The target, a helix-turn-helix domain-containing protein from Bacilli: MTVNVPIEFNQEIIEELVQLTKQRIEEEESKQSKAKELPPYPTRKQLKQQLKIGDTRLNNWIDHGLKVIPFGKETRFDREDVKQFLDSLKI

The starting antibody Fv: VH: QVQLVQSGAEVKKPGSSVKVSCKASGGTSNNITISWVRQAPGQGLEYLGWIFPGQDYTKYNEKFKGRVTITADKSTSTAYMELSSLRSEDTAVYYCARGRLEPSGPIILAYWGQGTMVTVSS VL: DVVMTQSPLSLPVTLGQPASISCRSSQSLLDDEGNSYLYWFQQRPGQSPRRLIYKASERDSGVPDRFSGSGSGTDFTLKISRVEAEDVGVYYCMQGYETPYTFGQGTKLEIK

Predicted starting complex, target first:
């Protein structure tokens, strides 16, 4: 003997689903926001891609006091130094 | 209107030093640069280096490293270039020139001072 | 250092006629943003240099439209469509791609 029970969502269940969906959306937005930020010690490539600049402009900033961190063959930056350097470009 | 006014002509003996000043008038901002370029009589232009006061940073042409010192005094809007251990081949007109670092790209050597003749003779 | 080579070094021109100055760099001045870091300066007799052209083809404010720059990479040209008496002087190209910035030898423009 099978008993058929109609499946209906009451208001409390609907509100709970909405809340869980909002929570999932907020988690995904947080992940995307973090992925868009510079890492703490970006490479030249990461910095160029994030700021949409080329080698000559980045080299010019280095030649005007943007600090670098030598990592053997690779150059890294402290993103706080990048922020402070960019502050000196404000008018 | 931007004006760069340099100190007057100098006559120096070999082995001595010279310090040339460059005063900027008209507008100040954190993103300006001051460069130094020289021109020997009848010759072309030679870049010496610059100062970016916004980062307290100087960069020199390696050919002059150890002999040239570039400084700035923000309170008087004045940059200085000092060249030591003078030789006869340092006889030249010395120019300061102003640029700017902008987010869209650097503005290089846009305004020039009137020049300072430095003569090195025994 | 990047070597900048100008030609001709002496350029006599008849008033009202066009003039053309060539500048060649020992390496490409084109960056990955598409800019060529080539600059032109004019030095009139007894005066300081004055910037005419930046980034190969951009005319500075107050520079007459008879002056134009062209080229990319390693080969660049400054043209004056109709030479006037006030155009007498020495013209320098300069690379702003890497330090130290370097100039060509200069081209002396004279009215013949």

The site was largely helical. The light chain (LC) sat mainly against target I53 to R57, while the heavy chain (HC) covered D63, H64 and the helical face bearing F85, S88 and L89. Binder residues carry HC or LC and are numbered sequentially along each chain; bare residues belong to the target. All structures and changes in binding described here were computed, not measured.

The first variant was HC K59L with LC Y37L/G96L. HC K59 had formed a salt bridge with D63, LC Y37 had rested on T56, and LC G96 had made no steady contact. Predicted affinity fell below that of the parent, the best design so far. No reliable pose emerged, and the loss could not be divided among the edits.

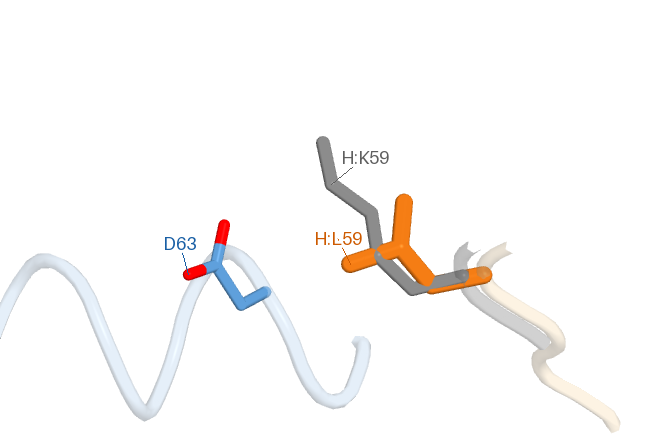
HC K59L beside target D63, with the old side chain gray, the new one orange and the target blue. The close-ups each come from a single predicted structure, whose polar contacts are dashed; the text follows the consensus of the predictions, so the two can differ.

HC K59A changed only the lysine paired with D63. Binding was expected to be weaker than the parent's. The pose was again uncertain, but the result suggested that a positive charge opposite this aspartate mattered.

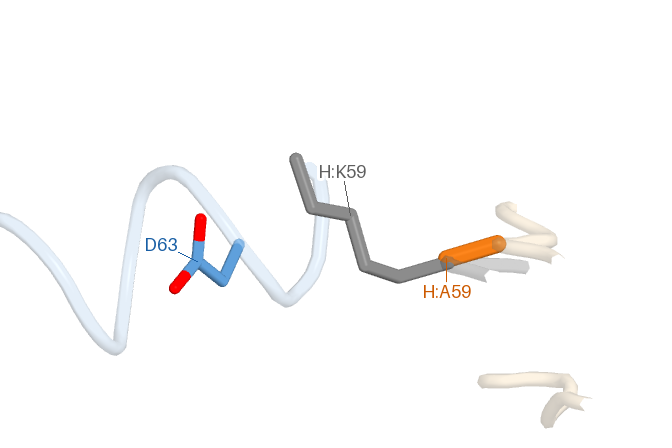
HC K59A beside target D63.

HC N31D replaced an amide lying against L89 with an acid. Computed affinity was reduced. There was no dependable structure to inspect, though a carboxylate would plausibly be costly to desolvate beside a leucine.

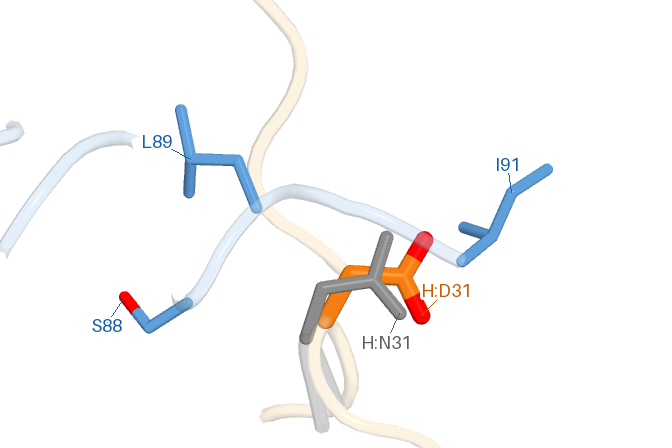
HC N31D laid onto the parent's pose, with target S88, L89 and I91.

HC P103Y altered a CDR-H3 proline whose backbone had hydrogen bonded to R57. Modelled binding improved, and this variant became the parent. The tyrosine kept that bond, added one to the L51 backbone, and packed against I53, W61, L86 and L89. Elsewhere, HC S29 met I91 and LC D32 settled against D55. The ring probably filled a hydrophobic recess beyond proline's reach, with its hydroxyl satisfied by the target's main chain.

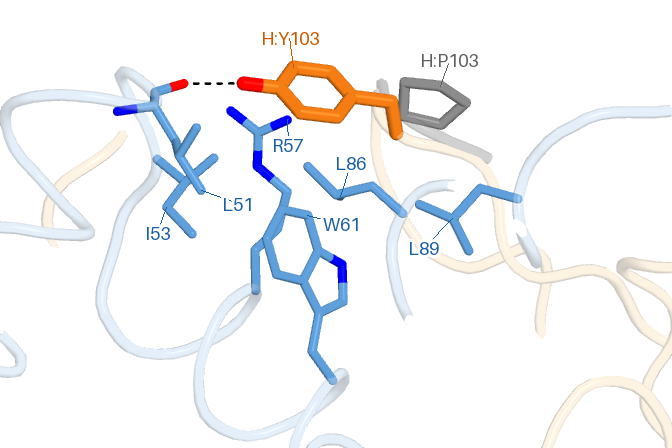
HC P103Y among target L51, I53, R57, W61, L86 and L89.

HC E102A with LC T99I/Y101R changed residues that had only grazed L89, D63 and N60, respectively. In silico, affinity declined sharply, and the complex could not be placed with confidence. Such marginal contacts did not explain so large a loss; the edits may have disturbed the loops themselves.

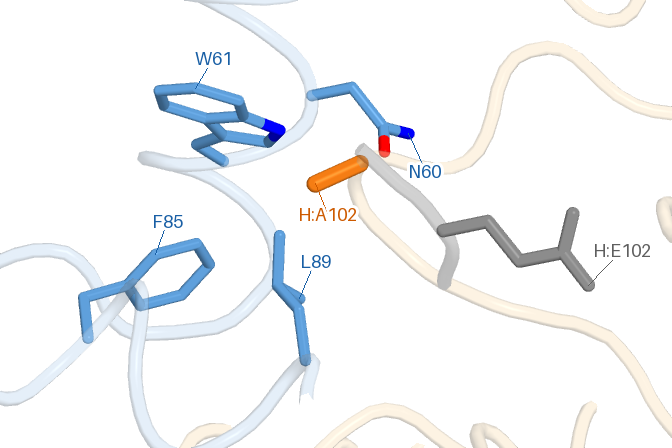
HC E102A laid onto the parent's pose, with target N60, W61, F85 and L89.

Next came HC Y57N/P106H with LC Y37T. HC Y57 had lain across D63, H64 and G65, HC P106 against N60, and LC Y37 against T56. Predicted affinity decreased greatly, leaving no trustworthy pose. Removing two aromatic rings and a proline could have cost both packing and loop rigidity.

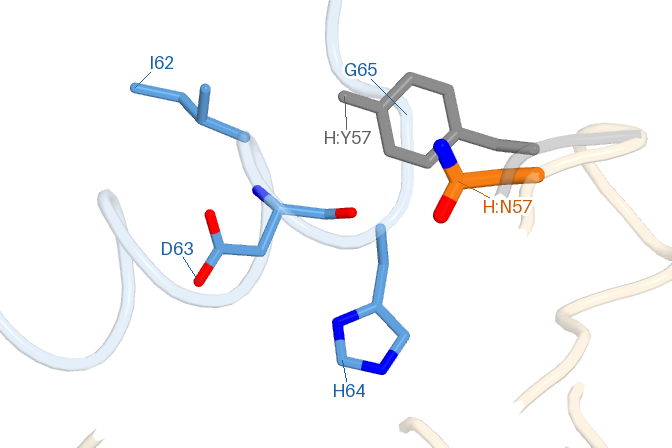
HC Y57N with target I62, D63, H64 and G65.

HC P106V replaced just the proline against N60. The model gave a large loss in affinity and no settled binding mode. Since valine is also small and nonpolar, the likelier problem was losing proline's constraint on the CDR-H3 backbone.

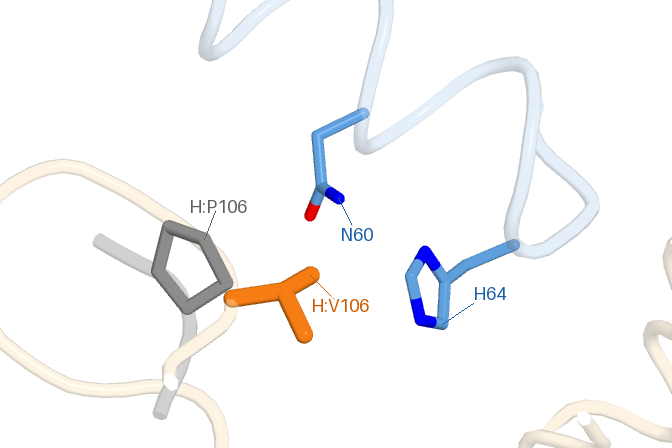
HC P106V laid onto the parent's pose, with target N60 and H64.

HC N30S/Q55R was combined with LC E33D. HC N30 had brushed S88 and K90, while HC Q55 had hydrogen bonded to Q84 and S88 and packed against F85 and S88. LC E33 had touched I53 and G54, bonded to the G54 backbone and paired with R57. Expected binding was on par with the parent's, and the parent was retained. HC S30 bonded to the backbones of S88 and K90, and HC R55 reached D81 and the G65 backbone. The shorter LC D33 kept only its salt bridge, so gains and losses may have cancelled.

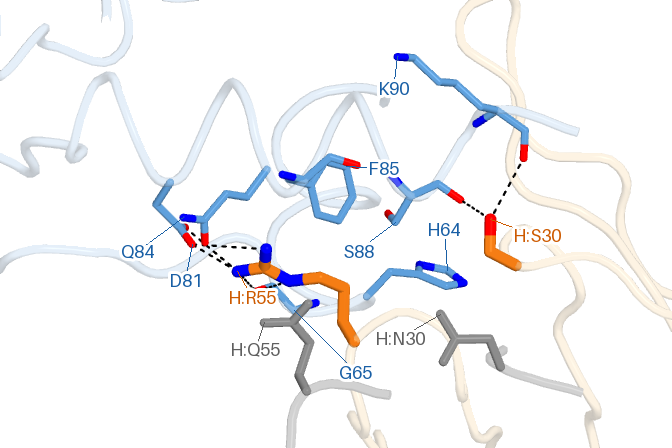
HC N30S/Q55R with target G65, D81, Q84, F85, S88 and K90.

HC Q55R was then made alone, replacing the glutamine against Q84, F85 and S88. Computed affinity improved, and the edit was carried forward. Arginine preserved the packing on F85 and S88, hydrogen bonded to the G65 backbone and formed a salt bridge with D81, apparently outweighing the nearby positive charge of K67. This implied that one or both companion edits in the previous variant had offset its benefit.

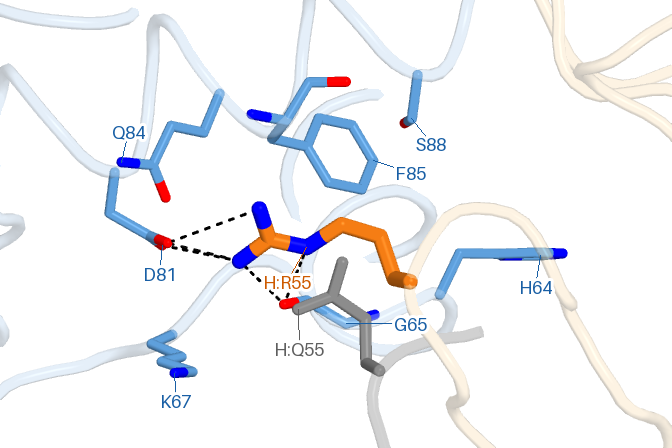
HC Q55R with target G65, K67, D81, Q84, F85 and S88.

HC F52N put a small amide where a ring had contacted H64 and S88. Predicted binding deteriorated severely. The asparagine bonded to the H64 backbone, and new hydrogen bonds appeared nearby, but HC R55 lost its packing on S88, HC K59 its packing on D63, and LC D32 a salt bridge with K48. Polar contacts seemed a poor substitute for the ring's bulk.

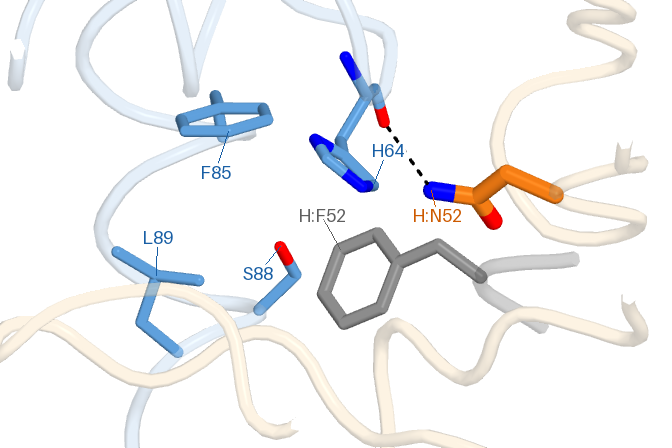
HC F52N with target H64, F85, S88 and L89.

In HC W50H/A110Q with LC S36T, only HC W50 had steadily touched the target, bonding to the D63 backbone and packing against D63 and H64. In silico, affinity improved, and all three edits passed into the parent. Histidine kept the hydrogen bond and the H64 contact, while the other two positions stayed off the interface. HC T33 now reached H64, and R57 gained a bond from the HC S104 backbone and packing from LC E33. The smaller ring may have allowed closer seating, although no variant isolated its contribution.

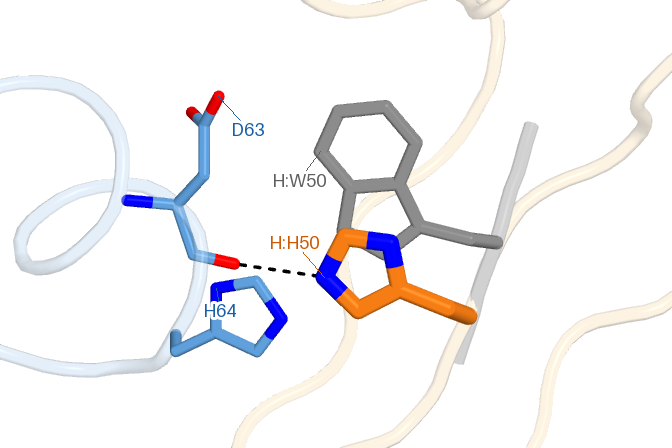
HC W50H with target D63 and H64.

HC S29F/T33L/R55A changed the serine against I91, the threonine against H64 and the arginine paired with D81. Modelled affinity decreased steeply. HC L33 still met H64, but HC F29 found no stable contact and HC A55 only skimmed the surface. Losing the arginine's salt bridge and packing probably contributed, though the two bulkier substitutions could have shared the blame.

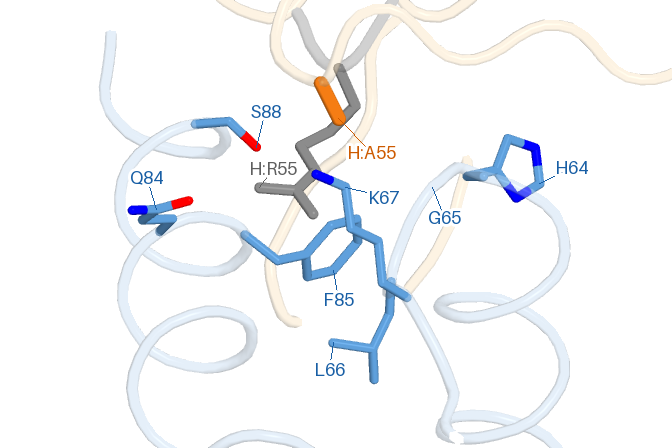
HC R55A with target H64, G65, K67, F85 and S88.

HC S104G removed the side chain of a residue bonded through its backbone to R57. The prediction was parity with the parent, and the edit was not kept. Glycine made the same bond, suggesting that the serine hydroxyl added little.

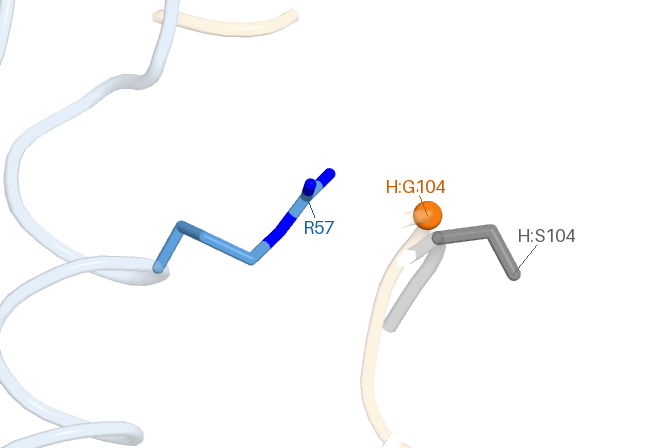
HC S104G beside target R57.

HC E102L exchanged an acid at the fringe of L89 for a hydrophobic residue. Binding was expected to match the parent's, which stayed in place. Leucine made only glancing contact with L89 and I91, probably burying too little surface to matter. The charge at this position appeared dispensable.

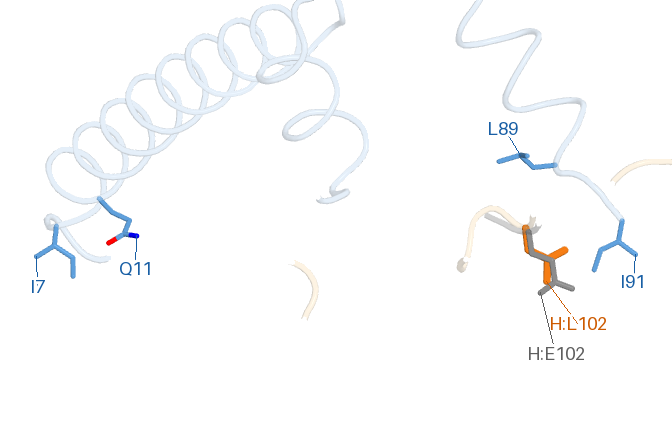
HC E102L with target I7, Q11, L89 and I91.

HC L101Y enlarged a side chain nestled against H64, F85 and L89. Computed affinity was greatly reduced. Tyrosine kept those partners, reached N60 and W61, and hydrogen bonded to the latter. However, HC N31 lost its packing on L89, and HC T33 and HC H50 lost theirs on H64. The ring may have wedged apart surfaces that fitted well around leucine.

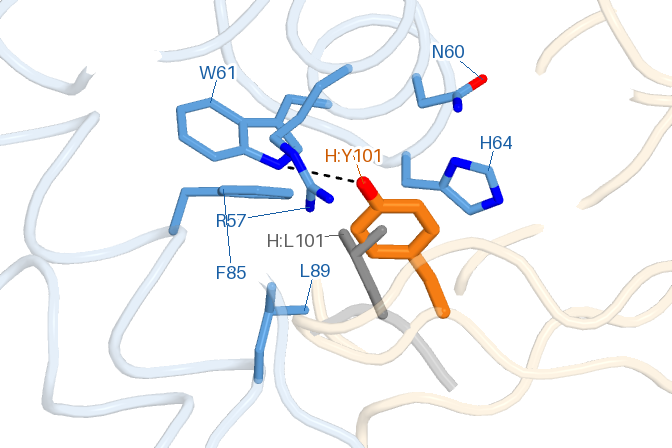
HC L101Y with target N60, W61, H64, F85 and L89.

HC R55N/Y57V/S104Y replaced the arginine paired with D81, the tyrosine spanning D63 to G65 and the serine bonded to R57. Relative to the parent, predicted binding deteriorated drastically. HC N55 held on to G65 but lost D81, F85 and S88; HC V57 touched G65 and K67, leaving D63 and H64; and HC Y104 had no lasting contact. Any of these losses could have contributed.

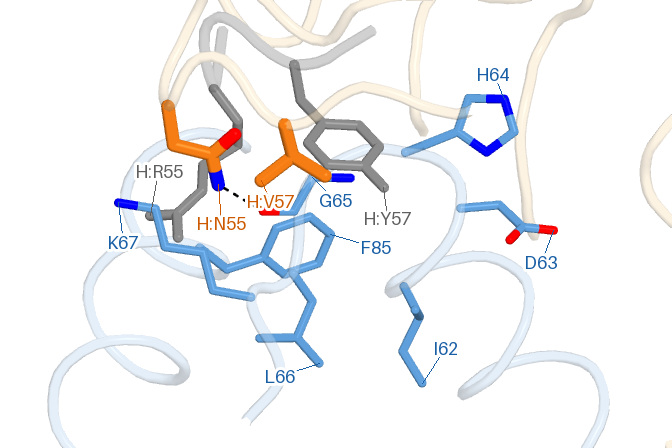
HC R55N/Y57V with target D63, H64, G65, K67 and F85.

HC H50K replaced the histidine that had bonded to the D63 backbone and leaned on H64. In silico, affinity declined. Lysine kept the backbone bond and added a salt bridge with D63 and a hydrogen bond to H64. Meanwhile, HC T33 lost H64, HC F52 lost S88, and HC S104 lost its bond to R57. With HC K59 already serving D63, a second charge perhaps could not repay its burial and the disturbed fit.

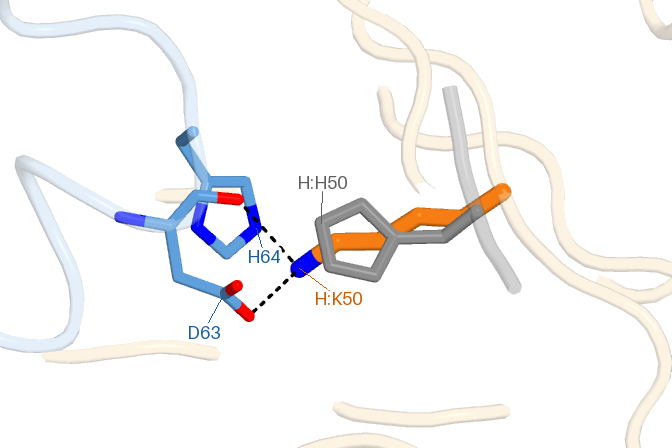
HC H50K with target D63 and H64.

The best design overall carried HC W50H/Q55R/P103Y/A110Q and LC S36T. It was predicted to bind far better than the start, with a confidently modelled interface.

Its sequence: VH: QVQLVQSGAEVKKPGSSVKVSCKASGGTSNNITISWVRQAPGQGLEYLGHIFPGRDYTKYNEKFKGRVTITADKSTSTAYMELSSLRSEDTAVYYCARGRLEYSGPIILQYWGQGTMVTVSS VL: DVVMTQSPLSLPVTLGQPASISCRSSQSLLDDEGNTYLYWFQQRPGQSPRRLIYKASERDSGVPDRFSGSGSGTDFTLKISRVEAEDVGVYYCMQGYETPYTFGQGTKLEIK

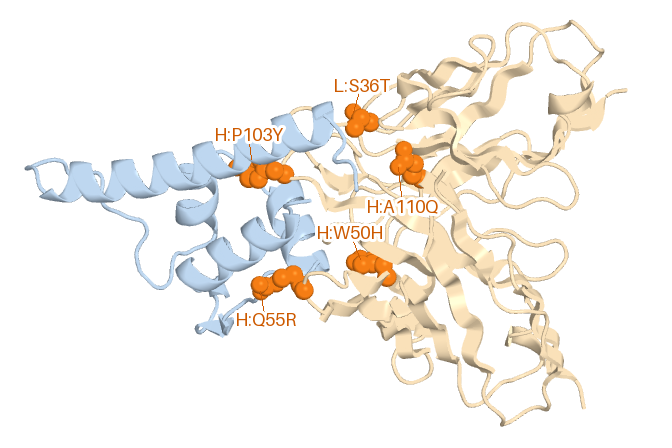
The final complex, with the target pale blue, the binder pale orange and side chains that differ from the start as orange spheres.

Against this target, the predictions favored a tyrosine at HC 103, reaching W61, L86 and L89 and bonding to the L51 backbone. They also favored a positive partner for each of two acids: arginine at HC 55 for D81 and lysine at HC 59 for D63. Around H64 and the F85 helix, the preferred arrangement was phenylalanine at HC 52, leucine at HC 101 and a compact histidine at HC 50, with proline at HC 106 against N60. HC Y57 across D63 to G65, LC Y37 on T56 and LC E33 opposite R57 also looked worth keeping, though they were changed only in combinations. HC 102 tolerated leucine and HC 104 glycine, without predicted gain.

The predictions argued against an acid at HC 31, a lysine at HC 50, a larger ring at HC 101, and giving up HC F52, HC K59 or HC P106. Extra hydrogen bonds or salt bridges did not raise modelled affinity where they came with disrupted packing around H64.